# Side-chain replacements in a minibinder against the transcriptional repressor NrdR

The starting design was an 85-residue minibinder modelled against the transcriptional repressor NrdR, with its first strand lying alongside a strand near the target's C-terminus.

Starting design: MEILILTNDKGERLLTIMPDGYNFNYIFPLPPDVSNETIEEVAEFLKSQIANAGSEEEAKEIGEYWQEVGFEELMKAYEEYVKSQ

Target: MQCPRCKHKNSKVLESRTTQEDHAIRRRRECLSCHFRFSTYEQVEILDLSVIKRDGRREPYYFEKLYNGIVKAFEKRPDTEKDIRRFAESIERDIHKKAKGGEVKSSEIGAIVIKRLKRKDPVAYLRFASVYLQFQDIKDFEEAINVFPNYKIQNKKTINN

This is the structural model for those sequences.
């Protein structure tokens, strides 16, 4: 990457951070010759896949959007960010296999994620399924937990005020 | 508000909360030695914060925040609230 001031070819990275929506990386750099500081912007292009939303709208597929949704399901779980990212990458491969003509429905993405979470982590599964399947009451949670024979209901209560 | 406490064969527990009047819900892995009574008190504290929210979006943000930071932080906040009364 050439320095924009002196054209020297080498710089060092001082800081990296993701942009809003996690689709790019902004890097702060310093030229190794003249010490000029500049920023670069690095974006992954996902040109061949569109997501069809439940209302029929089309939007581009972004891995970081998928990843952030999965990370929320793993809050306070023992998995590292690296493990969660690898898991999300394997889900992305399944999404690409499901896509037809460069398109995939958001419902199909959700189904893939739920199927994978079911085998990965019951907490993450329940968190994701509750949003994706729009659970309306506690009975929906009871039905969802039946998939895991090692989990049992210990206590059930309605809290009124 | 409906709560469900689940346990597994290792004794690990989950608190599931469904706030009244909303379609969002929260799941908290629980510390190993917290009593069911304490869990219910902390859940009621969370219910009160959600009930006092000025909008559905604020209510959702409150629950998402506590799920992100965890049950132990929510419990600490409850304990500080009780001391201030």
């Amino acid at each position: 990457m050439q320095c924009p001031r002196c054209k020297h070819k080498n710089s060092k990275v001082l800081e990296s951070r993701t942009t809003q929506e996690d689709h790019a990386i902004r890097r702060r750099r310093e030229c190794l010759s003249c010490h000029f500081r500049f920023s670069t912007y690095e974006q992954v292009e996902i040109l061949d896949l569109s997501v069809i939303k439940r209302d029929g709208r089309r939007e581009p597929y972004y891995f970081e959007k998928l990843y952030n949704g999965i990370v929320k399901a793993f809050e306070k779980r023992p998995d590292t960010e690296k493990d969660i990212r690898r898991f999300a990458e394997s889900i992305e491969r399944d999404i690409h296999k499901k896509a037809k003509g460069g398109e995939v429905k958001s419902s199909e993405i959700g189904a893939i994620v739920i199927k994978r979470l079911k085998r990965k982590d019951p907490v993450a599964y329940l968190r994701f399924a509750s949003v994706y399947l729009q659970f309306q009451d506690i009975k929906d949670f009871e039905e969802a937990i039946n998939v895991f024979p090692n989990y049992k209901i210990q206590n059930k209560k309605t809290i009124n005020n | 508000m409906e709560i469900l406490i689940l346990t597994n064969d290792k004794g690990e527990r989950l608190l599931t909360i469904m706030p009244d009047g909303y379609n969002f819900n929260y799941i908290f892995p629980l510390p190993p030695d917290v009593s069911n009574e304490t869990i219910e008190e902390v859940a009621e504290f969370l219910k009160s914060q959600i009930a006092n929210a000025g909008s559905e979006e604020e209510a959702k943000e409150i629950g998402e925040y506590w799920q992100e930071v965890g049950f132990e932080e929510l419990m600490k906040a409850y304990e500080e609230y009780v001391k201030s009364q």

Binder residues 1 to 9 formed backbone hydrogen bonds with the target segment from Asn150 to Ile159. Beside this pairing, binder Leu4, Leu6, Leu14, Met18 and Ile27 covered a hydrophobic surface that included target Val123, Leu126, Ile138, Phe141 and Ile145. The binder's first helix lay against the target's C-terminal residues, and its second reached target Lys72, Glu75 and Arg127.

All structures and binding outcomes here were computed by structure prediction, not measured. Each variant was made from, and compared with, the incumbent, meaning the best design up to that point.

## 1. I3M+E44K

Introducing I3M+E44K into the binder left its predicted affinity essentially unchanged. In the first strand, Met3 kept the isoleucine's backbone hydrogen bond to target Lys157 and its contacts with Lys157 and Ile159. In the first helix, Lys44 rested against target Ile159, which the glutamate had only grazed, while binder Glu40 lost a hydrogen bond to target Asn155. The starting design remained the incumbent.

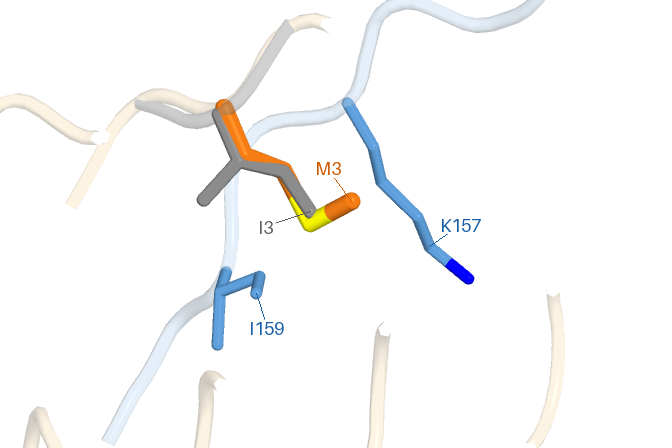
I3M is shown beside target Lys157 and Ile159, with the old side chain in gray, the new one in orange and target residues in blue. These views use one predicted model apiece and draw its polar contacts as dashes; the text counts only contacts that most of the models share.

## 2. E2A+T7M

In silico, the affinity of the E2A+T7M variant was on par with the incumbent's. Both positions lie in the first strand. Ala2 still touched target Ile138, and Met7 preserved the backbone bond to target Lys152 and the contact with Gln154. Strand pairing uses main-chain atoms, which may explain the tolerance. Neither replacement was kept.

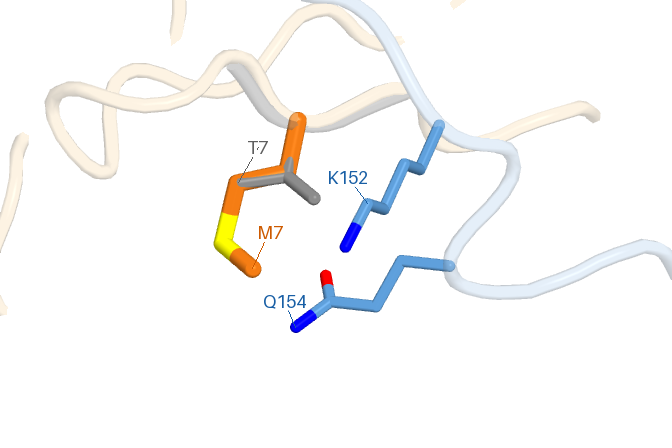
T7M is shown with target Lys152 and Gln154.

## 3. L6Y+N23Y

In the model, L6Y+N23Y appeared to leave the binder far worse at binding the target. Leu6 had sat against target Ile145 and Ile153, whereas binder loop residue Asn23 had only skirted target Phe135 and Gln136. The variant could not be placed reliably, so its contacts are unknown. A larger, more polar tyrosine may fit poorly between the two isoleucines, but the replacements were not tested separately.

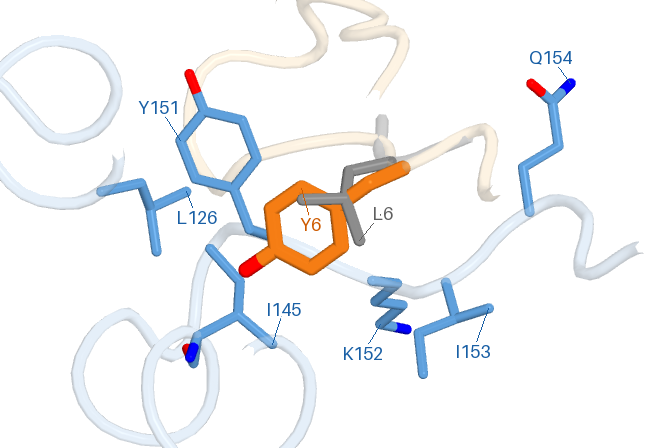
L6Y is shown with the variant laid onto the earlier design's pose, near target Leu126, Ile145, Tyr151 and Ile153.

## 4. I27L

The I27L variant was assessed, and the predicted effect was detrimental. Ile27, in the third strand, had contacted target Leu126, Arg127 and Phe141, with a backbone hydrogen bond to Arg127. No dependable binding geometry emerged with leucine. Since the two side chains are equal in size and both hydrophobic, the loss suggests that the branching of isoleucine matters here.

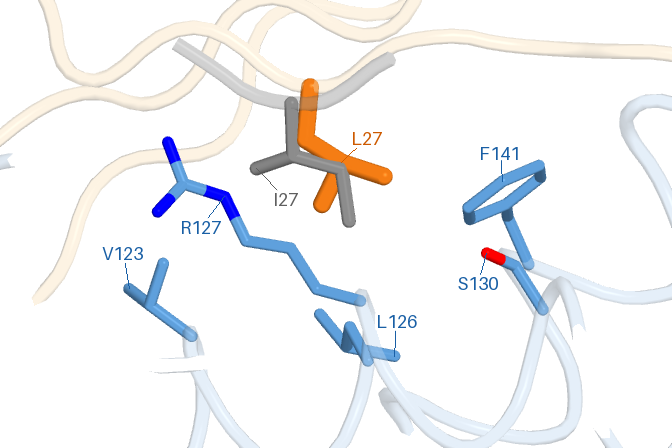
I27L is shown among target Val123, Leu126, Arg127, Ser130 and Phe141.

## 5. I27M

Introducing I27M decreased the binder's predicted affinity. The model was again unsure how the binder sat, so the fate of the contacts with target Leu126, Arg127 and Phe141 could not be read. Like leucine, methionine lacks a branch at the beta carbon. Both results are consistent with a preference for a compact, beta-branched residue that favors strand geometry. Ile27 stayed.

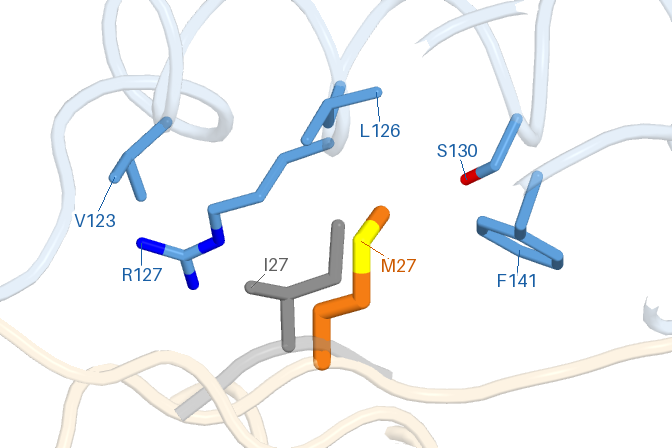
I27M is shown among target Val123, Leu126, Arg127, Ser130 and Phe141.

## 6. N36E+K47E

The computed affinity of the N36E+K47E variant was level with the incumbent's. Glu36, in the first helix, formed hydrogen bonds to target Gln154 and Asn155, which the asparagine had scarcely reached. Further along that helix, Glu47 gave up the lysine's hydrogen bond to the backbone of target Ile159 and most of its contact with Asn161. Binder Glu40 also exchanged its bond to target Asn155 for contact with Ile159. Gains and losses may have cancelled, and the pair was not kept.

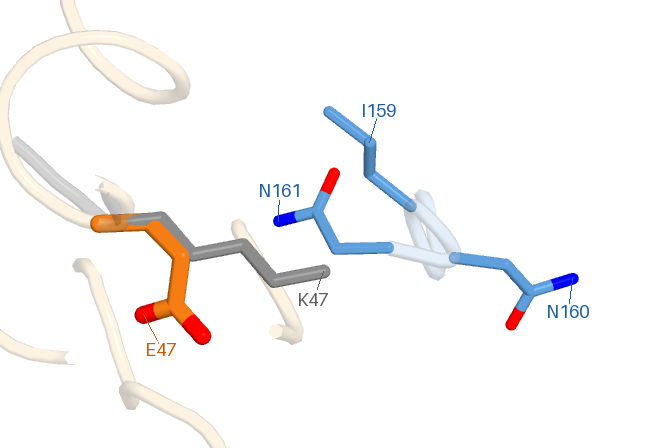
K47E is shown with target Ile159, Asn160 and Asn161.

## 7. E2V+D9S

As modelled, E2V+D9S made the binder worse at binding NrdR. Glu2 had touched target Ile138, and Asp9, in the loop after the first strand, had made a backbone bond with target Asn150. The variant's placement was too uncertain for contacts to explain the decline. Alanine had been tolerated at position 2, so loss of that charge alone seems an unlikely cause.

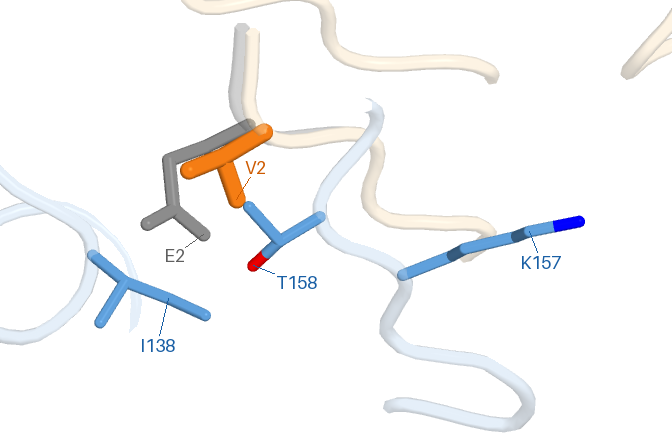
E2V is shown with target Ile138, Lys157 and Thr158.

## 8. E44L+Q67E

For the E44L+Q67E variant, the computed verdict was detrimental. Glu44 had been marginal to the interface, while Gln67, in the second helix, had leaned on target Arg127. The prediction gave no trustworthy arrangement of the new complex. An added negative charge might be unwelcome near target Glu75, although an effect of Leu44 cannot be excluded.

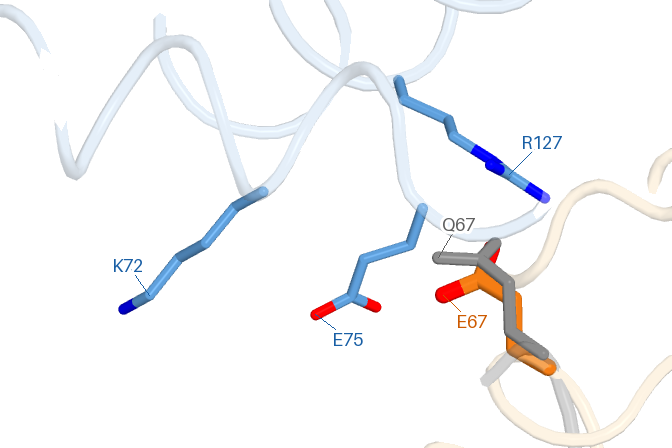
Q67E is shown with target Lys72, Glu75 and Arg127.

## 9. I5N

Introducing I5N left the predicted affinity about the same. Asn5 retained the first strand's backbone bonds to target Gln154 and Asn155 but, unlike isoleucine, packed only against Asn155. With polar target residues as its neighbors, this position appeared to depend more on its backbone than on a hydrophobic side chain. The starting design was still the incumbent.

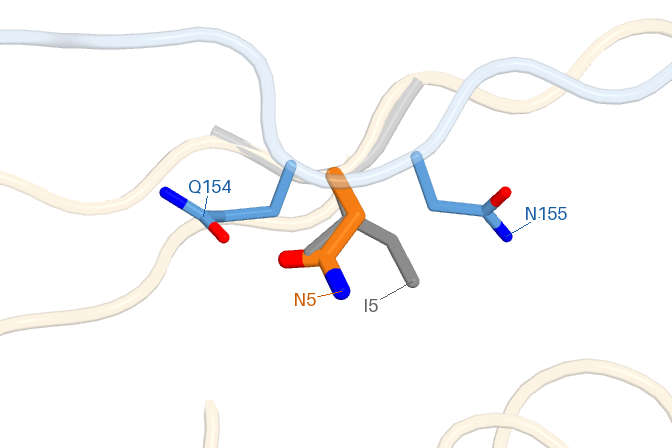
I5N is shown with target Gln154 and Asn155.

## 10. K47N+E64D

In silico, the affinity of the K47N+E64D variant improved over the incumbent's. Lys47 had bonded to the backbone of target Ile159, and the shorter, neutral Asn47 bonded to target Asn161 instead. In the second helix, Asp64 maintained the glutamate's salt bridge with target Lys72. Elsewhere, binder Gln67 gained a hydrogen bond to target Glu75, and binder Asn25 lost one to target Ser130. Shorter side chains may make polar contacts at a lower cost in flexibility, but neither replacement can be credited alone. Both were carried forward.

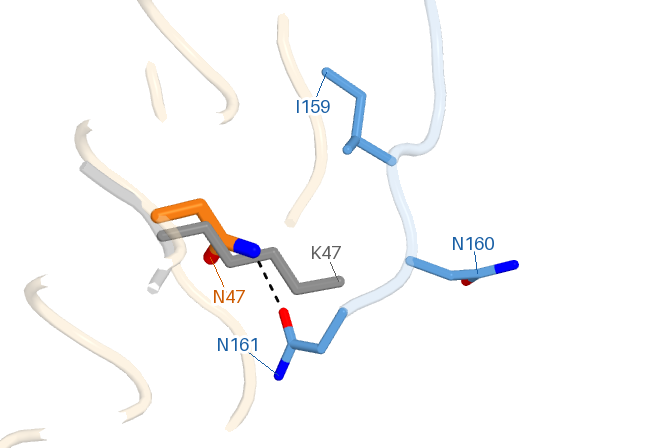
K47N is shown with target Ile159, Asn160 and Asn161.

## 11. N25D+E68L

In the model, N25D+E68L left the binder far worse at binding than the new incumbent. Loop residue Asp25 stayed against target Phe141 and gained a hydrogen bond to Ser130. Leu68, in the second helix, kept contact with target Glu75 while removing a like-charge pairing, though binder Gln67 lost its bond to Glu75. These contacts do not account for so large a decline. One possibility is the cost of partly burying a carboxylate against Phe141. The pair was discarded.

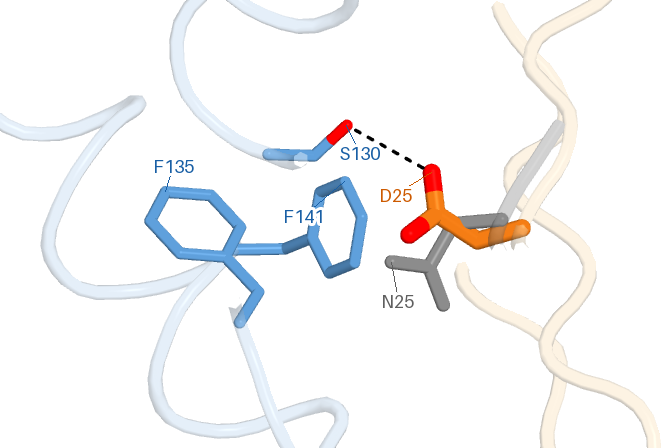
N25D is shown with target Ser130, Phe135 and Phe141.

## 12. E2K

The E2K variant was evaluated, and the predicted effect was beneficial. Lys2 kept the contact with target Ile138, added one with Thr158 and formed a salt bridge with Asp137. Charge complementarity is the likely reason, since glutamate, alanine and valine cannot make that bridge. E2K joined K47N+E64D in the incumbent.

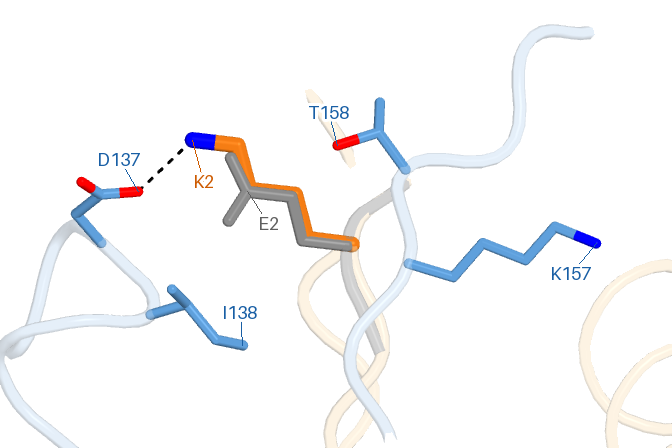
E2K is shown with target Asp137, Ile138, Lys157 and Thr158.

## 13. L14I

Introducing L14I greatly increased the binder's predicted affinity. In the second strand, Ile14 retained the leucine's contacts with target Val123 and Tyr151 and also reached Pro122. Binder Asn8 came against target Asn150, and binder Pro29 against target Arg77 and Val123. A beta-branched side chain may suit the strand and seat this part of the sheet more closely on the target helix. The replacement was carried forward.

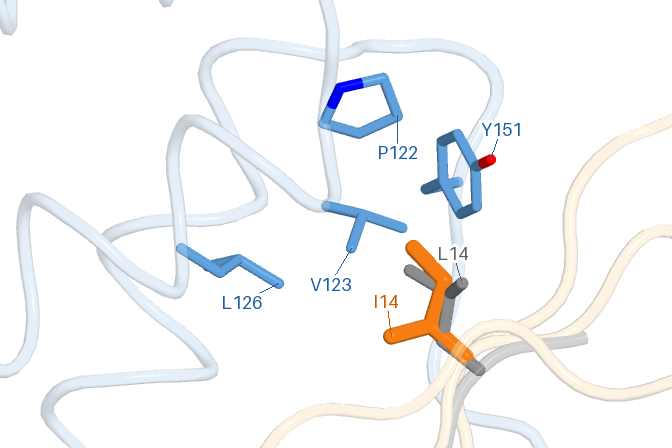
L14I is shown with target Pro122, Val123, Leu126 and Tyr151.

## 14. E44M+E68K

The computed affinity of the E44M+E68K variant rose above the incumbent's. Glu44 by now lay against target Ile159, and Met44 offered a hydrophobic partner for the same contact. Lys68 stayed against target Glu75 and removed the like-charge pairing, although no salt bridge appeared and binder Val69 lost its backbone bond to target Lys76. Either replacement could have helped. Leucine at each position had appeared in a poorer variant with a different partner, so these explanations remain tentative. Both replacements were kept.

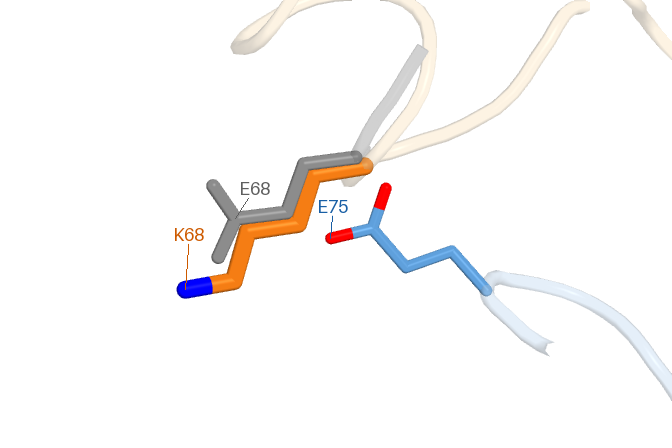
E68K is shown with target Glu75.

## 15. T7K+F28V

As modelled, T7K+F28V left the binder no better or worse at binding the target. Lys7 held the backbone bond to target Lys152 and the contact with Gln154, but no longer packed against Lys152. In the third strand, Val28 made only glancing contact with target Arg127, as the phenylalanine had. Neither side chain appeared central to the interface, and the incumbent stood.

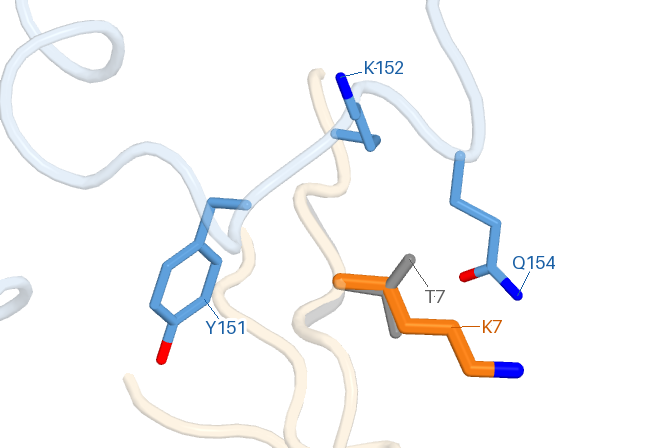
T7K is shown with target Tyr151, Lys152 and Gln154.

## The final design and what the predictions favor

The best design was variant 14, carrying E2K+L14I+E44M+K47N+E64D+E68K relative to the start. It was predicted to bind far better than the starting design, and its interface was modelled with confidence.

Final design: MKILILTNDKGERILTIMPDGYNFNYIFPLPPDVSNETIEEVAMFLNSQIANAGSEEEAKEIGDYWQKVGFEELMKAYEEYVKSQ

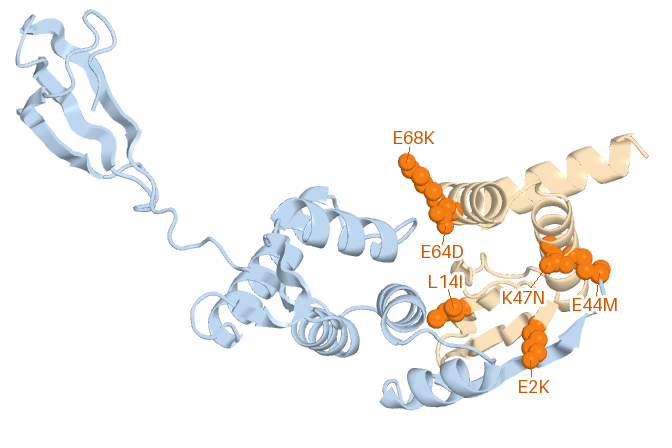
The whole final complex is shown with the target in pale blue, the binder in pale orange and the side chains that differ from the start as orange spheres.

The predictions favor a binder that pairs its first strand with target residues 150 to 159 and covers the adjoining helices with well-fitted hydrophobic side chains. Binder positions 3, 5 and 7 carry much of the pairing through their backbones and tolerated other side chains. The hydrophobic face was more selective. Isoleucine was preferred to leucine at position 14, against target Pro122, Val123 and Tyr151, and to both leucine and methionine at position 27, against target Leu126 and Phe141. Binder Leu4, Leu6, Thr16 and Met18 complete that face.

At the rim, the clearest preference was for lysine at position 2, opposite target Asp137. Paired replacements also supported methionine at 44 beside target Ile159, asparagine at 47, aspartate at 64 opposite target Lys72, and lysine at 68 beside target Glu75.

The predictions argue against replacing Ile27 with leucine or methionine. They also disfavor L6Y+N23Y and N25D+E68L strongly, and E2V+D9S and E44L+Q67E less strongly. Although no member of those pairs was isolated, they suggest caution with extra bulk or charge on the hydrophobic face, even when a new hydrogen bond comes with it.